User: The target is the ribonuclease P protein component from Bacteroidia.

Target sequence: MEKTLPTFDIQNRRFTLKKEERLRSKIIINKLFSEGESFLSYPLKIVYLNTKLPVKNKVQVGFSVSKKSFKNAVKRNLLKRRMKEAYRLNKHTLLETGADTQWAIFIIFIGKEILDYKSIEQSMKKALLRCTKITLTEK

Starting nanobody, numbered sequentially along the chain: EVQLVESGGGLVQPGGSLRLSCVGSGRFSSASSLGWYRQAPGQEPEFLARISSSGTIVYADSVKGRFTISRDLAKSTVYLQMDYLKPEDTAVYYCNAFWMEDFDDAWGQGTQVTVSS

The predicted pose of the binder on its target:
Amino acid sequence: MEKTLPTFDIQNRRFTLKKEERLRSKIIINKLFSEGESFLSYPLKIVYLNTKLPVKNKVQVGFSVSKKSFKNAVKRNLLKRRMKEAYRLNKHTLLETGADTQWAIFIIFIGKEILDYKSIEQSMKKALLRCTKITLTEK
Amino acid sequence: EVQLVESGGGLVQPGGSLRLSCVGSGRFSSASSLGWYRQAPGQEPEFLARISSSGTIVYADSVKGRFTISRDLAKSTVYLQMDYLKPEDTAVYYCNAFWMEDFDDAWGQGTQVTVSS
């Protein structure tokens, strides 16, 4: 039976996105894109893998925007900021599971146009809920 | 530039088999991974299978044991062998190529698979 996440005491949650939470190891990133599974929560593509991380954190996450879709770095950085903010504010459902497993996750913006924060956050919430369910079934 | 063209779809009875092909051009041979997705009406696209440049294969649980991905790089082609087809497998099937260096995807136009009596 899946454990219900706490719904009412968000004042004790951390909403920062620390360096330890960021996926930066090339070895792990290469493994993730080789061995990981993926799903779409348009405009997001999520790639994920159950693997040991070089830190104690349950999850390390990376973010990207296709350079071919957005050749302007300012637009790519805008989209990445919106993705990081949406993740930062909604990651608790993923991080507060009871599982002992560790996960590498990469979240890629695959849309063809600039989308506002609300649209990105809706898709991020759906993506993180799905990631949470995945982490709860892996034992 | 890359162009991907799927073929091999069609109508098949439950329990039957189909083999999908995807022929690629341009930078196809340098892709970090090649794969297959499907989309049924009113649903989000579903990941099915991927083969990486090193030959590592990943399947979605829903198709594991029934579907087999393979590739022939000399022919710039990736294949999806689909066995024991079910009505639930009815969808448009899309070929995908991915380049990790710039996080770029390419998609074909899709091929219809219909599993019906």

Advisor: All structures and changes in binding here are computed predictions, unconfirmed by measurement.

User: What does T56S do in the nanobody's CDR2?

Advisor: T56 hydrogen-bonds to target S34 and rests against E35. The mutation is computed to be unfavorable. Serine only grazes S34, so threonine's methyl group may supply packing and help orient the hydroxyl. The starting design remains the template, the best design so far and the one that receives each mutation.

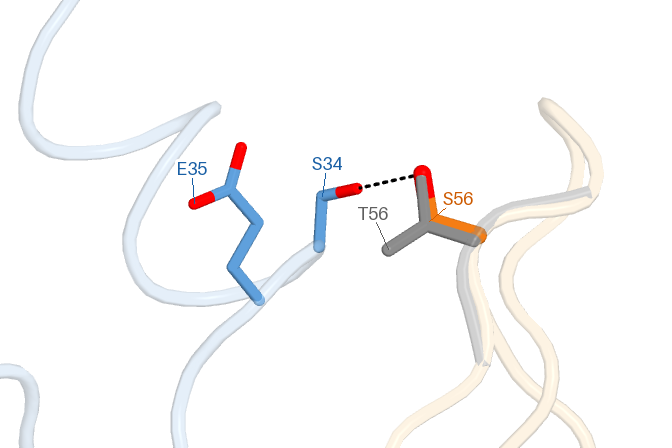
T56S near target S34 and E35, with the old side chain gray, the new one orange and target residues blue. Here and below, any dashes link polar atoms that lie close in one sampled model; a bond that most other predictions lack is treated as absent in the text.

User: What about F98V in CDR3?

Advisor: F98 lies against the target's hydrophobic F33 and I108. Valine is predicted to destabilize the complex severely. No reliable pose emerges, so its contacts are unknown, but it is probably too short to cover the same surface.

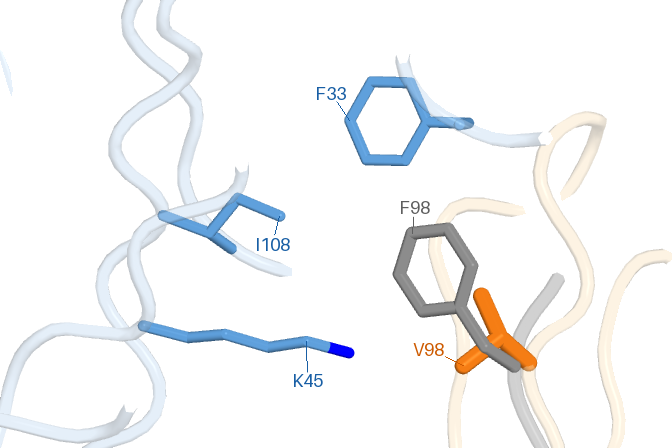
F98V laid onto the template's pose, with target F33, K45 and I108.

User: How does F103T fare?

Advisor: F103, also in CDR3, nestles among target F33, S64, F106 and I108. This mutation is predicted to diminish binding greatly, and the nanobody cannot be placed with confidence. A small, partly polar side chain likely leaves this mostly hydrophobic patch unfilled.

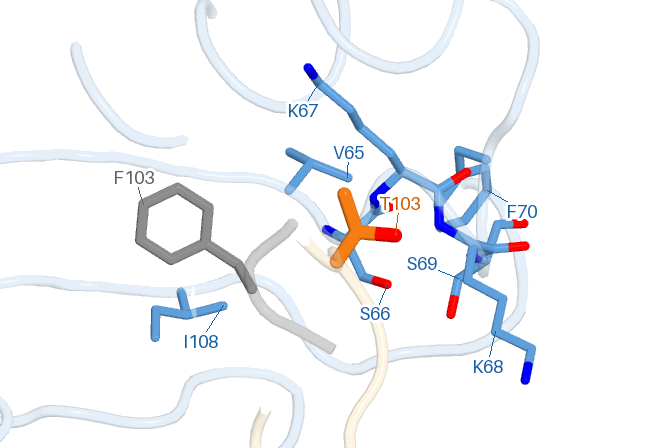
F103T laid onto the template's pose, with target V65 through F70 and I108.

User: And F103S?

Advisor: It removes the same ring from target F33, S64, F106 and I108, and is computed to be highly unfavorable. The pose is again uncertain. Serine offers even less nonpolar surface than threonine, which suggests the same loss of packing.

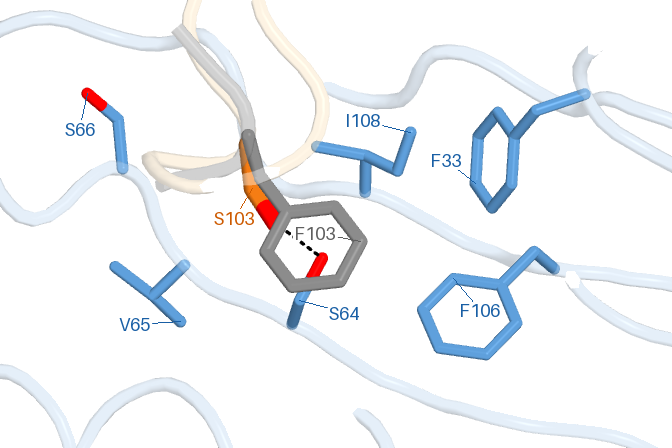
F103S with target F33, S64, F106 and I108.

User: What happens with R50H in CDR2?

Advisor: R50 hydrogen-bonds to target S38 and the backbone of G36. Histidine is predicted to stabilize the complex. It bonds to the backbone of target S34 instead, while the nanobody's framework residue F47 gains contact with target E37. The more compact side chain may let these surfaces settle together better. R50H joins the template.

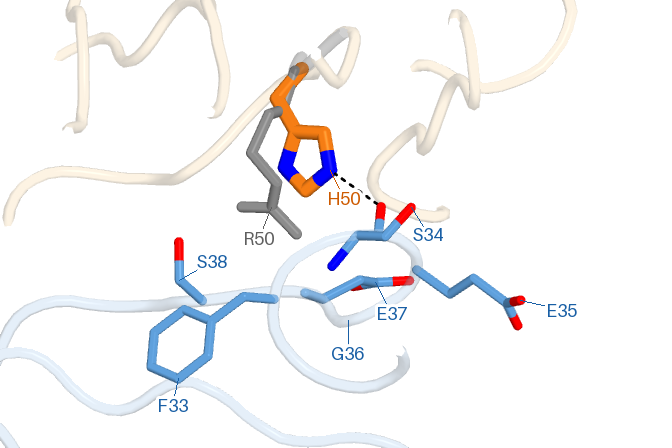
R50H beside the target stretch from F33 to S38.

User: What does M100R do on that template?

Advisor: M100 in CDR3 touches N30 and F33 on a target helix. The mutation is predicted to diminish binding sharply. The nanobody adopts a different pose, where R100 forms salt bridges with target E37 and E138 and lies against T137, hydrogen-bonding to its backbone. These contacts apparently do not make up for leaving the earlier arrangement, and the template stays as it is.

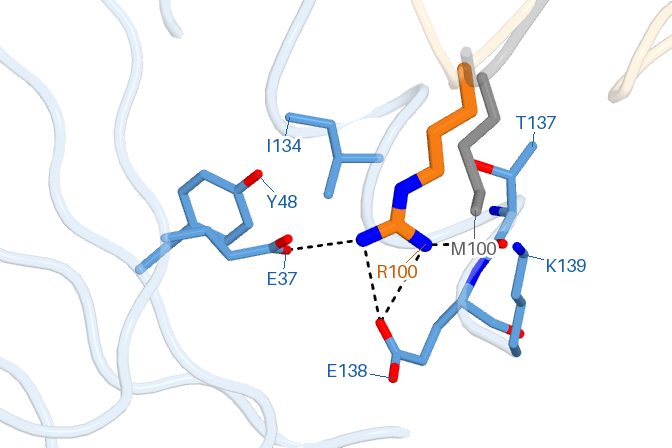
M100R with the old binder laid onto the new pose, near target E37, T137 and E138.

User: What about T56L together with Y59F?

Advisor: In CDR2, T56 still bonds to target S34 and touches E35, while Y59 just brushes target E37. The pair is computed to be unfavorable. L56 makes only glancing contact with S34 and E35, and F59 remains as peripheral as the tyrosine. Losing threonine's hydrogen bond is a plausible cause, consistent with T56S, but this design does not separate the two mutations.

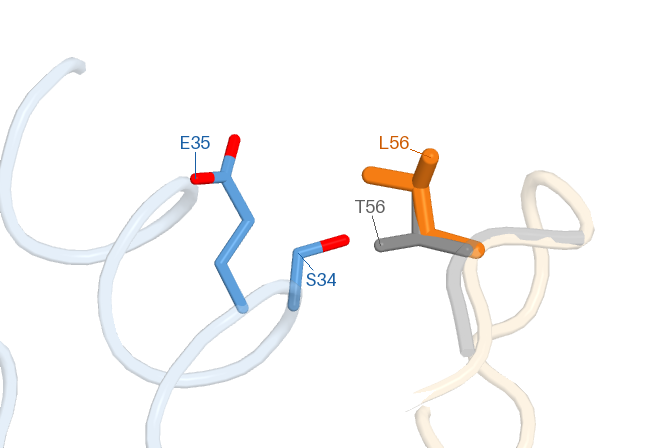
T56L beside target S34 and E35.

User: How does D102R in CDR3 turn out?

Advisor: D102 makes a backbone-to-backbone hydrogen bond with target K67. Arginine is predicted to boost binding. It keeps that bond and adds packing against K67, and nanobody F103 gains a backbone hydrogen bond to target S66. Charge alone would argue against arginine beside this lysine-rich loop, so the benefit may come from packing and better backbone seating. The template now carries R50H and D102R.

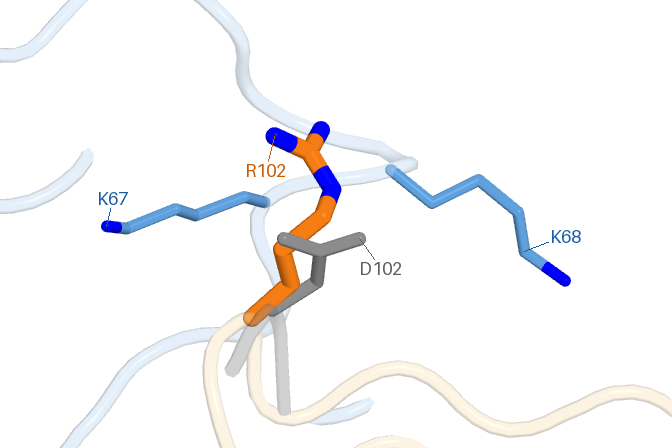
D102R beside target K67 and K68.

User: What does F103W do?

Advisor: F103 contacts target F33, S64, F106 and I108, with its backbone bonded to S66. Tryptophan is predicted to destabilize the complex markedly. It reaches the same packing partners and hydrogen-bonds to S64, but the S66 bond disappears. The larger ring may fit only by displacing the CDR3 backbone.

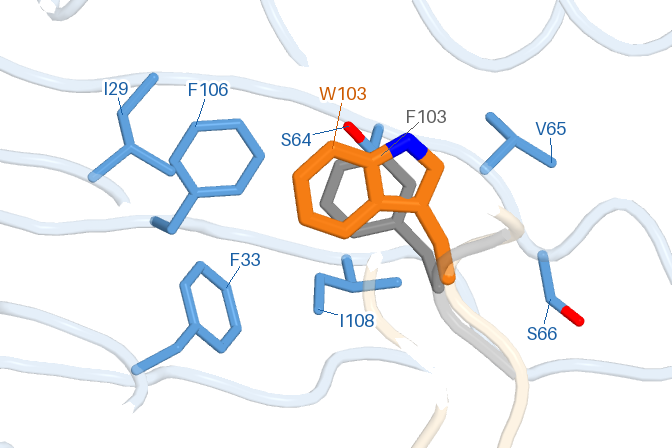
F103W among target F33, S64, S66, F106 and I108.

User: And F103I?

Advisor: This replaces the ring lying against target F33, S64, F106 and I108 with a branched aliphatic group. It is computed to be strongly unfavorable and yields no dependable pose. Hydrophobicity alone seems insufficient here.

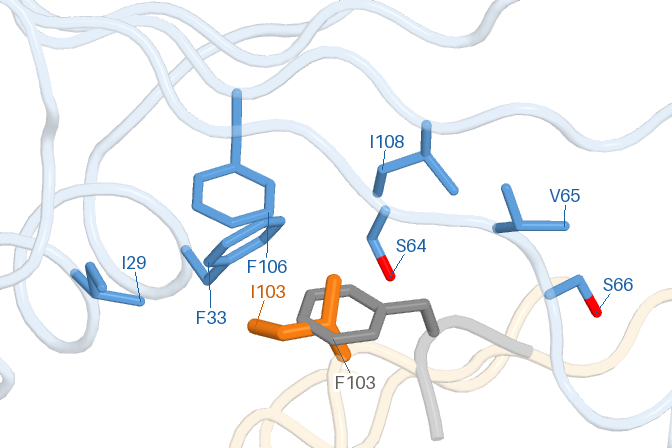
F103I with target I29, F33, S64, F106 and I108.

User: What about F103L?

Advisor: The template's phenylalanine has those same contacts, and leucine is predicted to diminish binding greatly. Its placement is unresolved too. Since leucine branches farther from the backbone than isoleucine, the shared problem is more likely the missing flat ring than the branch position.

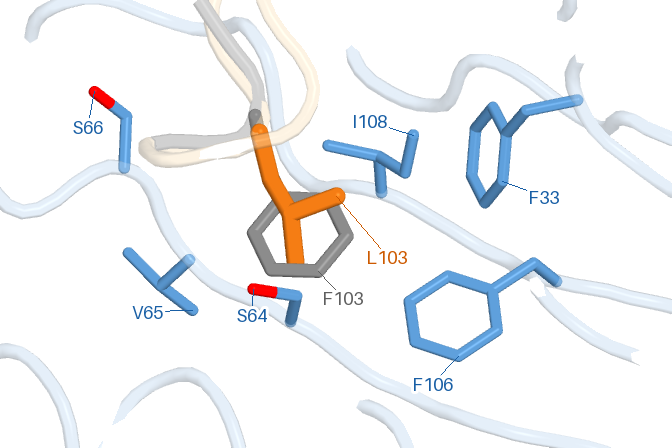
F103L with target F33, S64, F106 and I108.

User: What happens when V58I and D104E come together?

Advisor: V58 in CDR2 rests on target E35 and E37. D104 in CDR3 hydrogen-bonds to target S66 and the backbones of K67 and K68, and also leans on K68. The pair is predicted to destabilize the complex substantially. I58 keeps valine's partners, whereas E104 retains only the K68 packing. The lost hydrogen bonds may contribute, but so may the extra bulk at position 58, as neither mutation is isolated.

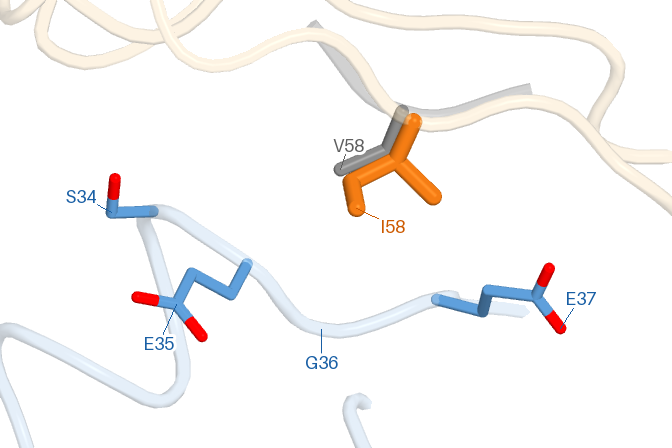
V58I beside target S34, E35, G36 and E37.

User: How does D105G in CDR3 fare?

Advisor: D105 forms a salt bridge with target K45 and a backbone hydrogen bond to K68. Glycine is computed to be very unfavorable. It holds no lasting contact, and its neighbors suffer too: R102 loses its packing against target K67, and D104 its bonds to target S66 and the K67 backbone. Exchanging a charged anchor for flexible glycine probably loosens this whole stretch.

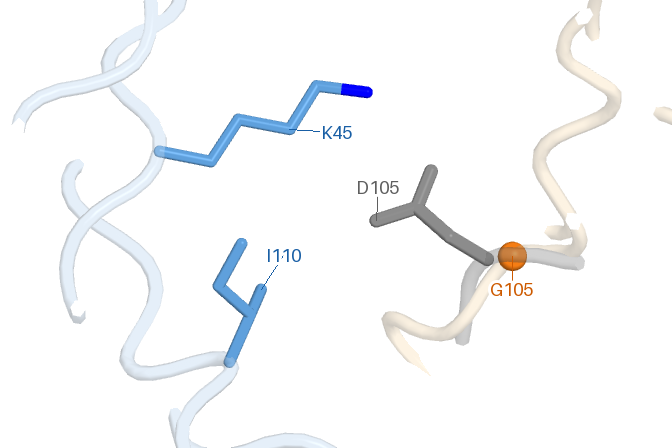
D105G with target K45 and I110.

User: What about M100F?

Advisor: In this template, M100 touches target F33. Phenylalanine is predicted to diminish binding steeply. It contacts both I29 and F33 on the target, but nanobody D104 loses its bond to the backbone of target K67. The rigid ring may shift CDR3, although the contacts do not fully explain so large an effect.

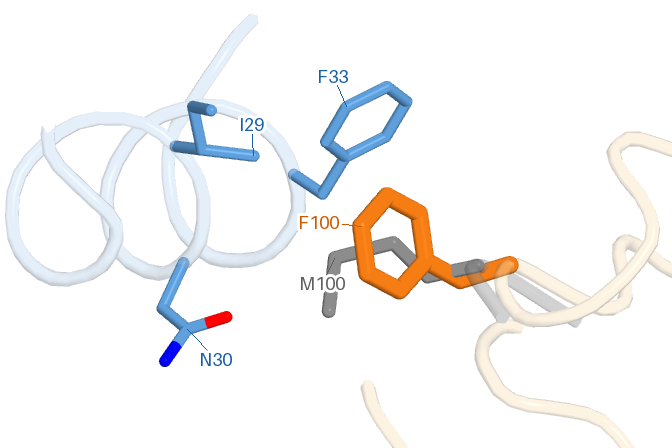
M100F beside target I29, N30 and F33.

User: What does combining M100R and D104E do?

Advisor: M100 rests against target F33, while D104 hydrogen-bonds along the target's S66 to K68 loop and touches K68. Together the mutations are predicted to stabilize the complex, and both enter the template. R100 lies along target I29, N30 and F33 and hydrogen-bonds to N30. E104 keeps only the K68 packing. Nanobody F103 gains packing against target S66, while R102 comes near the like-charged target K71.

Each mutation appears in an earlier design computed to be strongly unfavorable, so context evidently matters. Arginine can offer the helix both a nonpolar stem and a polar tip, and perhaps E104, the R102 now present, or both allow it to sit there. Neither mutation can take the credit alone.

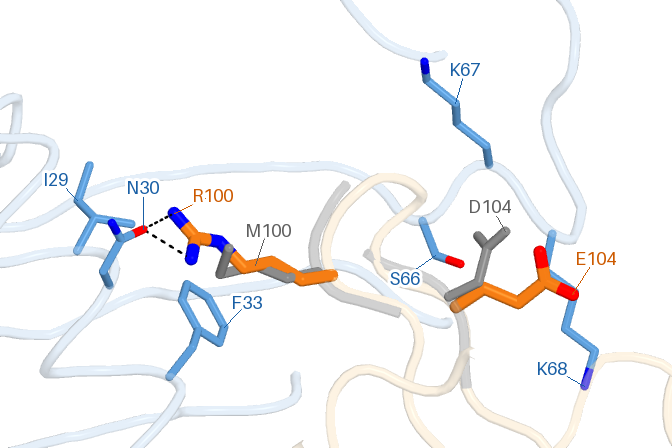
M100R and D104E with target I29, N30, F33, S66, K67 and K68.

User: What happens with R102Q?

Advisor: R102 lies against target K67, shares a backbone hydrogen bond with it, and sits near the positive K71. The mutation is predicted to leave binding essentially unchanged. Glutamine preserves both K67 contacts without the like-charge pairing, which suggests that a long side chain matters more here than a positive charge. The template keeps R102.

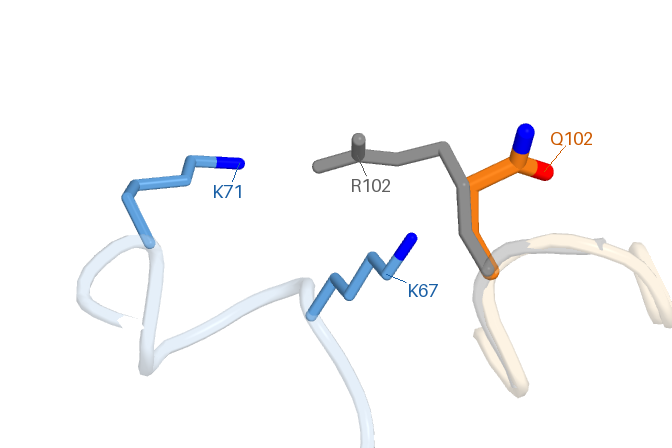
R102Q beside target K67 and K71.

User: And F103I on the current template?

Advisor: F103 now sits against target S64, S66, F106 and I108, its backbone still bonded to S66. Isoleucine is again computed to be highly unfavorable, with no trustworthy pose. The changes around it apparently do not relax the need for the ring.

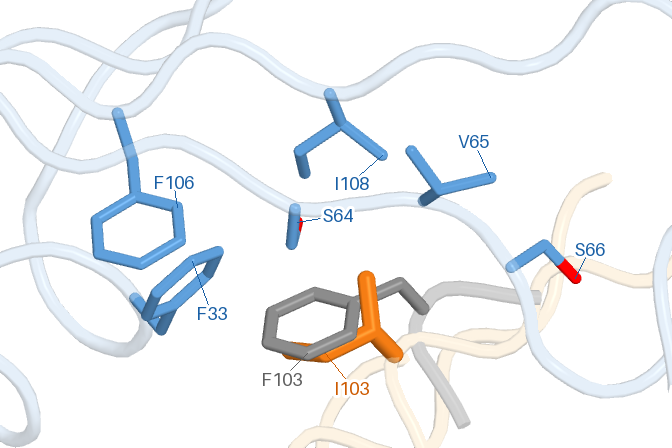
F103I with target F33, S64, S66, F106 and I108.

User: Which design comes out best overall?

Advisor: The one carrying R50H, M100R, D102R and D104E. Together these mutations are predicted to boost binding greatly over the start, and the interface is modelled with confidence.

Its sequence: EVQLVESGGGLVQPGGSLRLSCVGSGRFSSASSLGWYRQAPGQEPEFLAHISSSGTIVYADSVKGRFTISRDLAKSTVYLQMDYLKPEDTAVYYCNAFWRERFEDAWGQGTQVTVSS

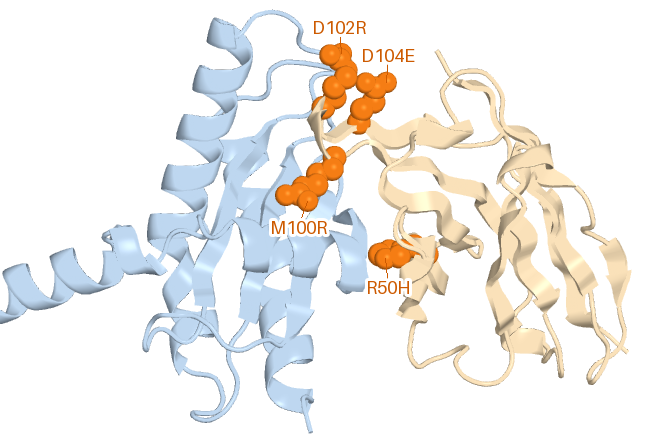
The whole final complex, with the target pale blue, the nanobody pale orange and side chains that differ from the start as orange spheres.

User: What does this target want from a binder?

Advisor: The predictions favor a CDR3 that covers the target's hydrophobic surface with aromatic rings: F98 against target F33 and I108, and F103 against target S64, S66, F106 and I108. Position 103 looks especially selective, since small polar residues, aliphatic residues and tryptophan are all computed to be strongly unfavorable.

Around that core, they favor an acidic D105 paired with target K45, and a long side chain at 102, arginine or glutamine, along target K67. Arginine at 100 suits the target helix around N30 when accompanied by R102 and E104, so those residues are best carried together. In CDR2, the preference is for compact hydrogen-bonding residues, H50 and T56, facing target S34. The framework also contributes, with Y37 bonding to target S38, F47 meeting E37, and P45 and W107 touching L40, though no design varies these positions.

The predictions argue against shrinking F98, replacing F103, putting glycine at 105 or phenylalanine at 100, and trading T56 for serine. They also disfavor the pairs T56L with Y59F and V58I with D104E. Added contacts alone are a poor guide, because a side chain that gains a partner can cost the loop its fit elsewhere.